Designing a minibinder against an XRE family transcriptional regulator

The target is a DNA-binding transcriptional regulator of the XRE family, from Thermoactinomycetaceae.

Target sequence: MEYRYTKEVAGKIYPEPYKDHSFLFRLADLLEKKGYSQRQIARIIDVNHPFINKMANGKIEELPLGHALKLCIELECTLNDLLPIVKLNQQEEKA

Starting binder sequence: MSAERFRELARLLLRDIERQARENGLDEIVRRAESYENEDGDFVQELGGIRFVMSAEEARAASQ

Predicted complex (target, then binder):
């Protein structure tokens, strides 16, 4: 339940179009879990490090599907693992 | 990877995102998704405030 919300990036275009839901960027968590540094994964999949850093911090508005595909393959995950849709309000699920 | 294979995988990725949105009761976001071609010839689908981009260069690589 300790998801980080990236509402500010996604919410710029849709003030409340998600009905309290938003995409959550899970790249930072997955890299930590799998033991990759940002520079390592950037080198392995041949993607520039600034993009990896922006995605890990939830600061991208544009996701090249080639990058997404390479990340899914290397991290052995799905795009839904990288960008799950989560509920922005967690009052109902008390931490 | 061939252009055809890239396009197929990219479409499957987008389909999974759309399915996730529908499962959360967010059909309006899927219905309002916009698809277009940008100035560089890339195909873009905007969904949920994120632009998912299919690179024209990657799509073109296998046609050489």
């Amino acid at each position: 339940m300790e998801y980080r919300y990236t509402k500010e990036v996604a919410g710029k275009i849709y003030p409340e179009p998600y009905k309290d839901h938003s995409f959550l960027f899970r790249l930072a968590d997955l890299l930590e879990k799998k033991g990759y540094s940002q520079r390592q994964i950037a080198r392995i999949i041949d993607v520039n490090h600034p993009f990896i850093n922006k995605m890990a911090n939830g600061k991208i508005e544009e996701l090249p599907l080639g990058h997404a595909l390479k990340l899914c393959i290397e991290l052995e995950c799905t795009l839904n693992d990288l960008l799950p849709i989560v509920k922005l309000n967690q009052q109902e699920e008390k931490a | 990877m061939s252009a055809e294979r890239f396009r197929e995988l990219a479409r499957l990725l987008l389909r999974d995102i759309e399915r996730q949105a529908r499962e959360n009761g967010l059909d309006e976001i899927v219905r309002r998704a916009e698809s277009y071609e940008n100035e560089d010839g890339d195909f873009v689908q905007e969904l949920g405030g994120i632009r998912f981009v299919m690179s024209a260069e990657e799509a073109r690589a296998a046609s050489q």

All structures and binding outcomes here are predictions from a model, and none has been measured.

Trial 1. L26F, in a loop of the binder, sends computed binding down relative to the starting design, which serves as the template. The leucine rests against the target's H21. Phenylalanine keeps that contact and reaches target I85, but the binder shifts its position on the target. The ring may be too bulky to fit without disturbing the rest of the interface, and the template keeps L26.

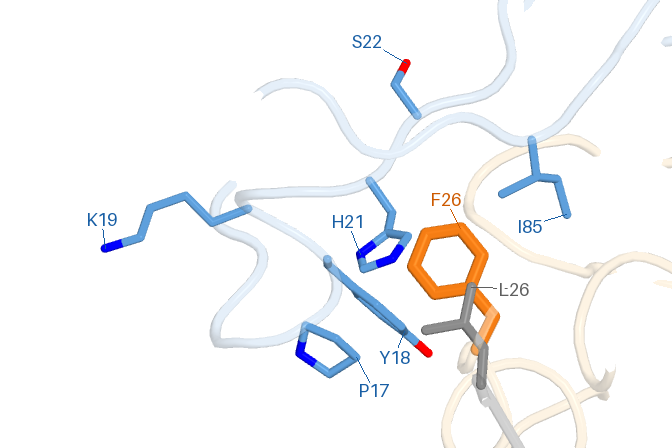
L26F near target P17, Y18, K19, H21, S22 and I85, with the old side chain in gray, the new one in orange and the target's residues in blue. Each close-up shows one of several predicted models, with close polar atoms joined by dashes; the text counts only contacts that most of the models share.

Trial 2. With I50Y, in the binder's third strand, computed binding stays about level. Isoleucine lies against target F23 and F25. Tyrosine keeps both, spreads to target T6 and the stretch from I60 to L63, and hydrogen bonds to the I60 backbone. Next door, however, binder R51 loses its backbone hydrogen bond to target E61. The added contact may be offset by poorer strand pairing. The change is not kept.

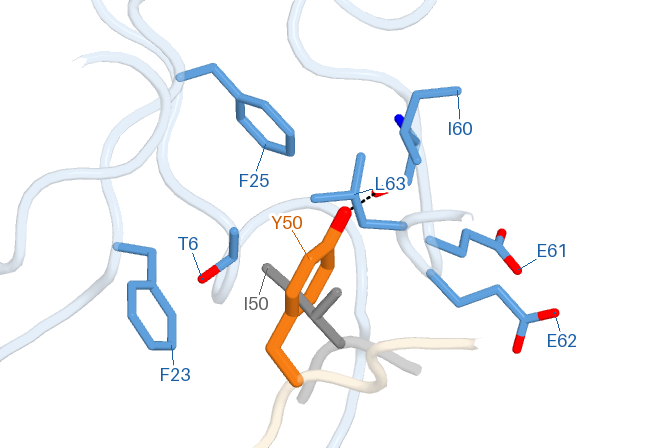
I50Y with target T6, F23, F25 and I60 through L63.

Trial 3. At the same binder position, I50K makes computed binding go down. Lysine still meets target F23 and F25, and adds a contact with E61 and a hydrogen bond to the I60 backbone. Since isoleucine and tyrosine fare alike, the likely cost is placing a charged, flexible side chain beside a nonpolar patch. I50 stays.

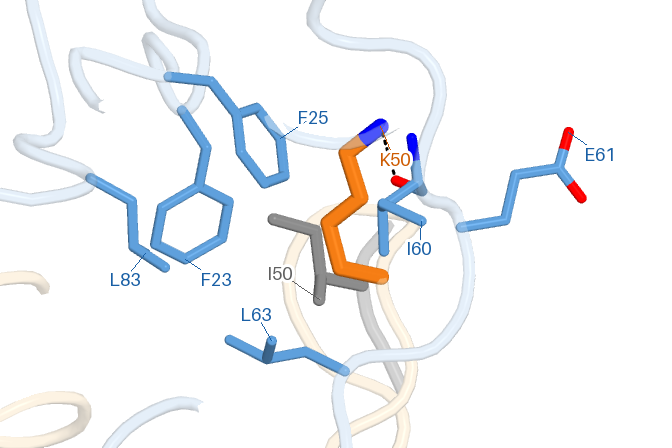
I50K among target F23, F25, I60, E61, L63 and L83.

Trial 4. F52I, further along that strand, lowers computed binding. The phenylalanine sits among the target's L63, L65 and L83, whereas isoleucine no longer reaches L83. A shorter, branched side chain probably leaves this hydrophobic site partly unfilled, and a new contact between binder M1 and target I73 does not appear to compensate. The template retains F52.

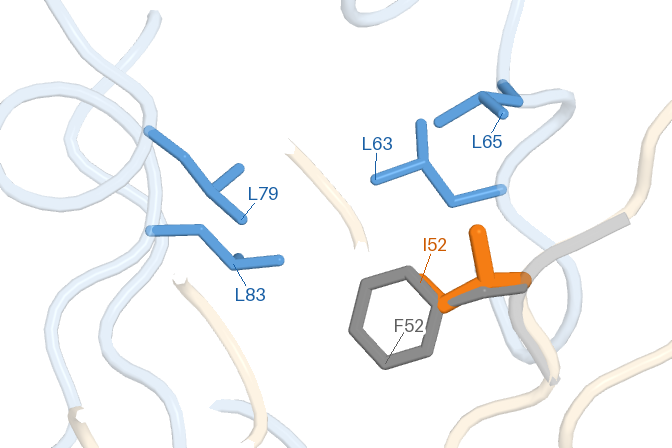
F52I beside target L63, L65, L79 and L83.

Trial 5. E58Q, in the binder's third helix, leaves computed binding about the same. Glutamate touches target G66. Glutamine does too, and its amide forms hydrogen bonds to the G66 backbone and to target H67, while binder R51 gains contact with target E61. Such hydrogen bonds often just replace bonds to water, which could explain the lack of benefit. The template is unchanged.

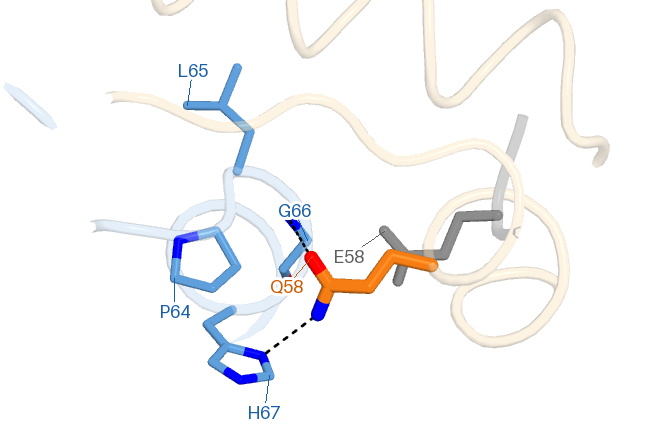
E58Q next to target P64, L65, G66 and H67.

Trial 6. A10M, in the binder's first helix, sends computed binding up by a large margin. Alanine touches only target L65. Methionine extends across both L65 and G66, and binder L13, a turn along the helix, picks up target A68. The long, flexible, nonpolar side chain plausibly fills space that alanine leaves empty, including the room over a glycine. This design becomes the template.

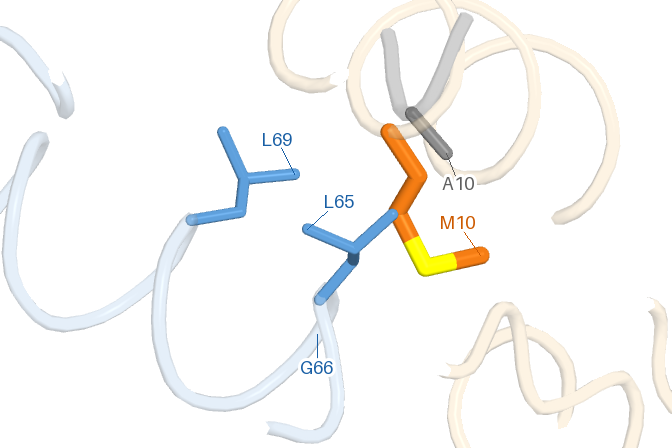
A10M with target L65, G66 and L69.

Trial 7. Later in the same helix, Q20N takes computed binding down. Glutamine touches target N80, P84 and I85, and hydrogen bonds to N80 and the backbone of L83 and I85. Asparagine has the same amide on a chain one carbon shorter, and retains only the interactions with N80. Lost reach is the simplest explanation, and Q20 stays.

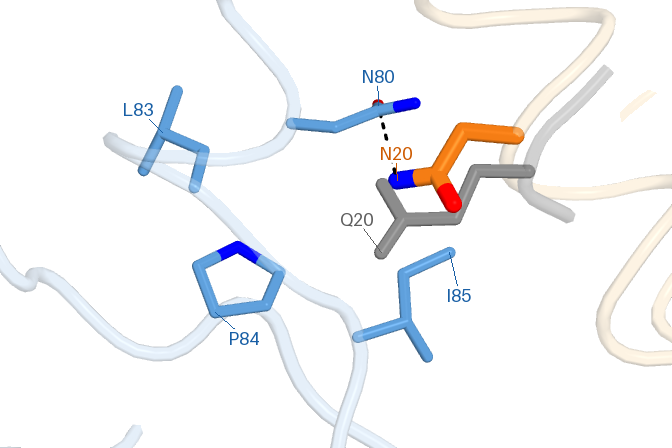
Q20N alongside target N80, L83, P84 and I85.

Trial 8. With A21L, at the next binder position, computed binding goes up. Alanine only grazes target I85, while leucine settles against it. Meanwhile binder Q20 loses its hydrogen bonds to target N80 and the L83 backbone, along with its contact with P84. The hydrophobic pairing of leucine and isoleucine seems to be worth more than what is surrendered. The template now carries A10M and A21L.

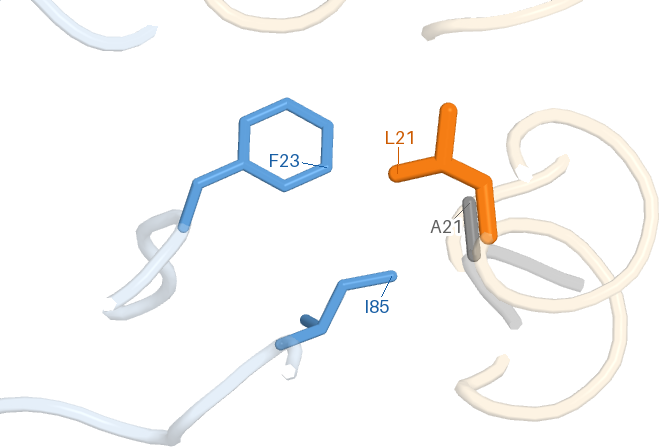
A21L with target F23 and I85.

Trial 9. L26I, back in the binder's loop, drives computed binding far down. In this template leucine touches target Y18 and H21, and isoleucine keeps both and adds I85. Elsewhere, binder F6 loses target G66 and K70, binder M10 trades G66 for L69, and binder M1 and L9 gain target I73. Branching close to the backbone may alter the loop enough to reseat the first helix. L26 is retained.

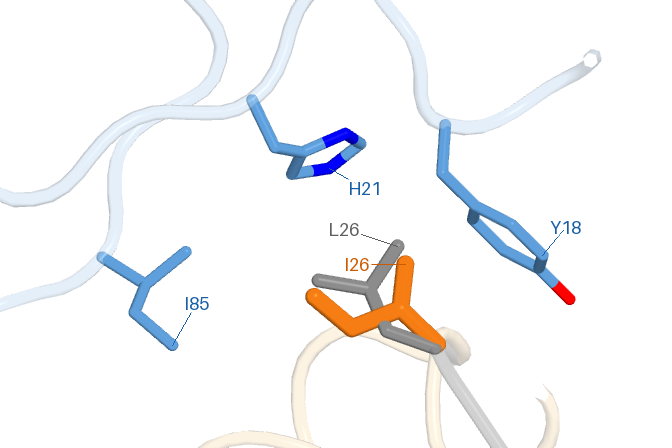
L26I near target Y18, H21 and I85.

Trial 10. D27F, in the binder's second helix, makes no clear difference to computed binding. Neither aspartate nor phenylalanine holds a consistent contact with the target, so the ring presumably has nothing there to bury itself against. The change is not carried forward.

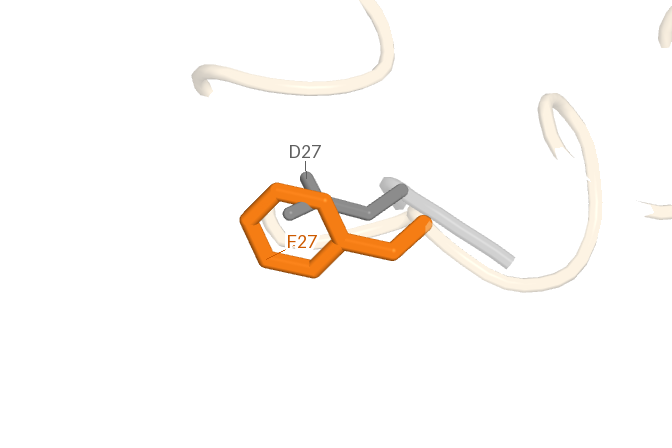
D27F on the binder, with no target residue near enough to be drawn.

Trial 11. Computed binding goes down with N24Y, at the end of the binder's first helix. Asparagine already touches target I85, and tyrosine keeps that contact while adding a hydrogen bond to the I85 backbone. These contacts do not explain the decline. The template keeps N24.

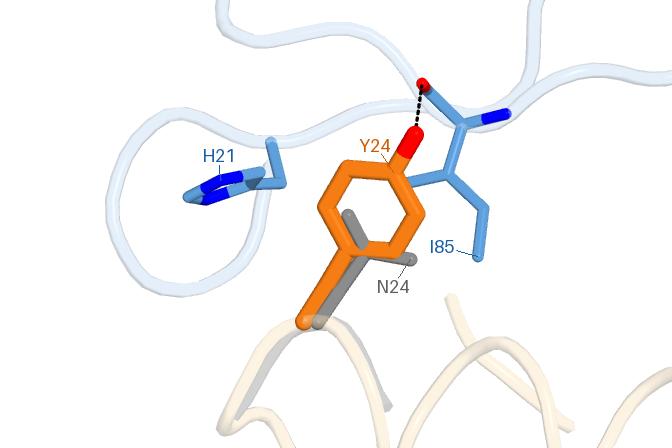
N24Y beside target H21 and I85.

Trial 12. After R51K, in the binder's third strand, computed binding holds roughly steady. Lysine gives up arginine's salt bridge to target E62 and its packing against E61, but still touches E62 and preserves the backbone hydrogen bonds with target E61 and L63. This suggests that strand pairing matters more here than the salt bridge. R51 remains in the template.

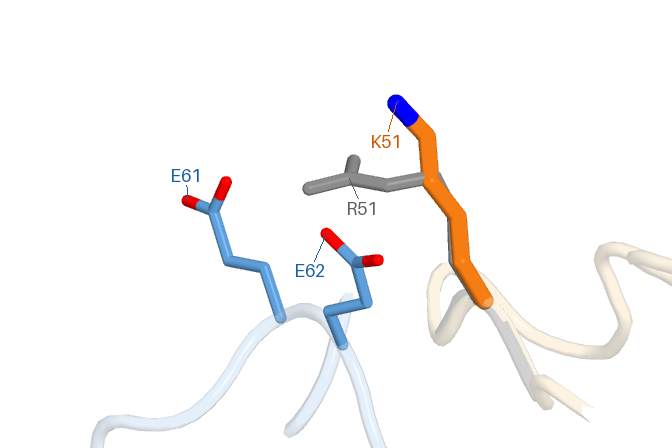
R51K with target E61 and E62.

Trial 13. D16F, in the binder's first helix, brings computed binding down. Aspartate has no lasting contact with the target. Phenylalanine leans against target L79 and N80, while binder Q20 loses its own contact with N80. The ring may simply displace a better-suited polar neighbor from the target's amide. The change is dropped.

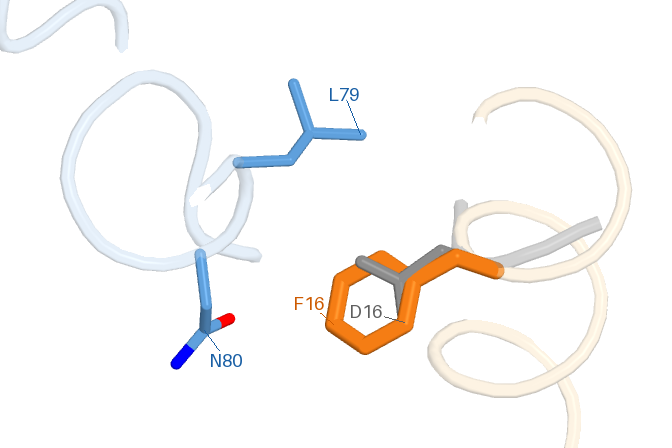
D16F next to target L79 and N80.

Trial 14. With F52L, in the binder's third strand, computed binding falls steeply. Phenylalanine in this template touches target F23, L63, L65 and L83, and leucine loses both F23 and L83. Binder F6 also loses target G66 and K70, and binder M10 moves from G66 to L69. Binder M1 gains target I73 and binder Q20 hydrogen bonds to the target's I85 backbone, without rescuing the result. As with isoleucine, an aliphatic side chain seems unable to span the site that the ring fills. F52 stays.

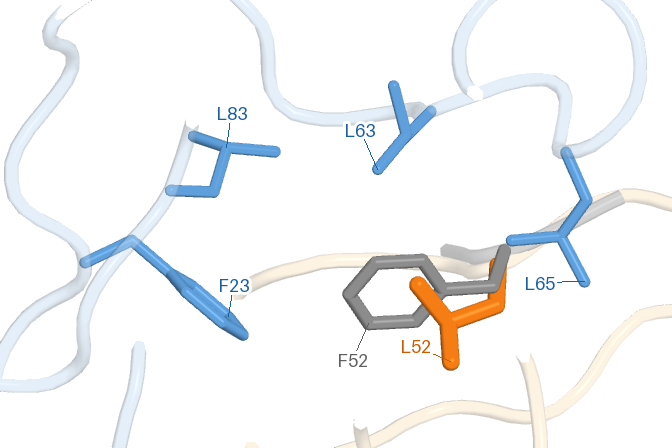
F52L among target F23, L63, L65 and L83.

Trial 15. L47D, in the binder's second strand, pushes computed binding down sharply. Both side chains only brush target F23, and the one contact lost is between binder M54 and target L65, which hardly accounts for so large an effect. Aspartate is charged and a poor strand former, so it may unsettle the binder's own fold behind the third strand. The template keeps L47.

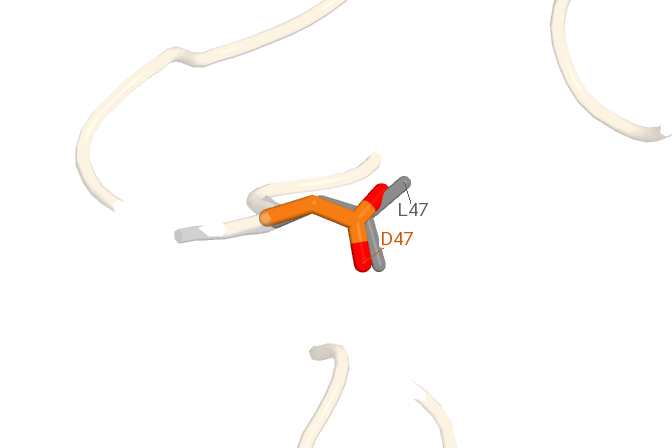
L47D on the binder, where no target residue lies close enough to be shown.

Trial 16. F6L, early in the binder's first helix, sends computed binding a long way down. Phenylalanine covers target G66, L69 and K70, whereas leucine scarcely reaches L69. Binder M10 and E58 both lose target G66, and E58 loses its hydrogen bond to the target's H67 backbone. Further along, binder L13 gains target L65 and binder Q20 recovers its hydrogen bonds to target N80 and the L83 backbone. The ring appears to anchor this end of the helix and hold its neighbors in place. F6 is kept.

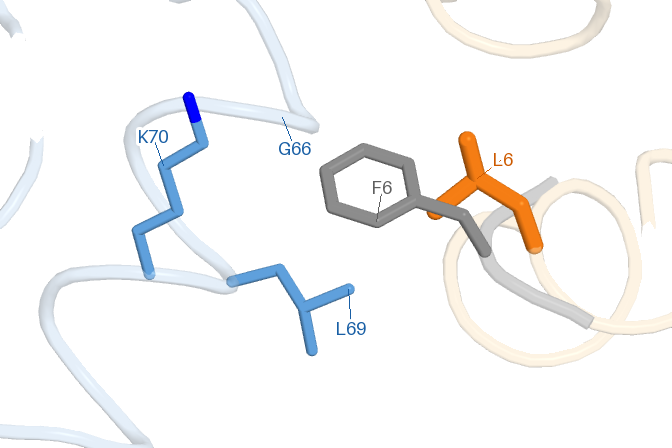
F6L with target G66, L69 and K70.

The best design overall is the template from trial 8, carrying A10M and A21L. Its computed binding is far above that of the starting design, and its interface is predicted with confidence.

Final binder sequence: MSAERFRELMRLLLRDIERQLRENGLDEIVRRAESYENEDGDFVQELGGIRFVMSAEEARAASQ

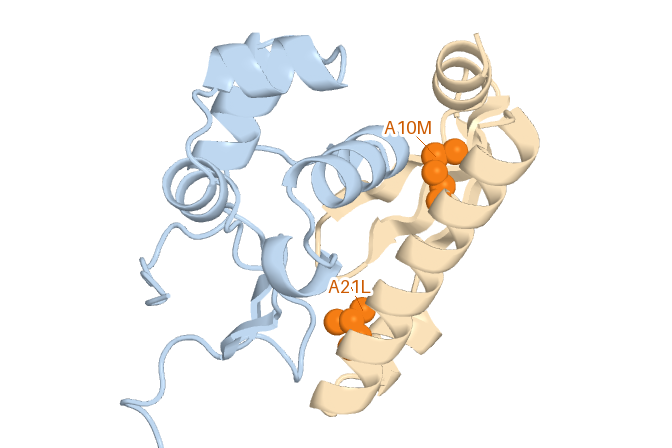
The whole final complex, with the target in pale blue, the binder in pale orange and the side chains changed by A10M and A21L as orange spheres.

The predictions favor a binder that covers the target's hydrophobic surface with one face of a helix and pairs a strand alongside it. On the helix, they favor an aromatic ring at binder position 6, over target G66, L69 and K70, a long nonpolar side chain such as methionine at 10, over L65 and G66, and leucine at 21, against I85. Both gains come from enlarging an alanine that already lies next to a nonpolar target residue. Binder L9, L13, L14 and I17 complete this face, though none is varied. Glutamine is preferred to asparagine at 20, at least before A21L is added.

On the strand, binder R51 and V53 make backbone hydrogen bonds to target E61, L63 and L65, and position 51 accepts lysine as well as arginine. Position 52 is predicted to need the reach of phenylalanine to fill the site formed by target F23, L63, L65 and L83. Position 50 takes isoleucine or tyrosine against target F23 and F25. In supporting roles, leucine is the best of the residues tried at binder positions 26 and 47.

The predictions argue against swapping binder F6 or F52 for smaller aliphatic residues, putting aspartate at 47 or lysine at 50, reshaping L26, and adding aromatic bulk at 16 or 24. Extra contacts alone are a poor guide, since new hydrogen bonds from binder positions 24, 50 and 58 bring no rise in computed binding. The favored designs add nonpolar contact while leaving the strand pairing intact and binder F6 and M10 seated over target G66.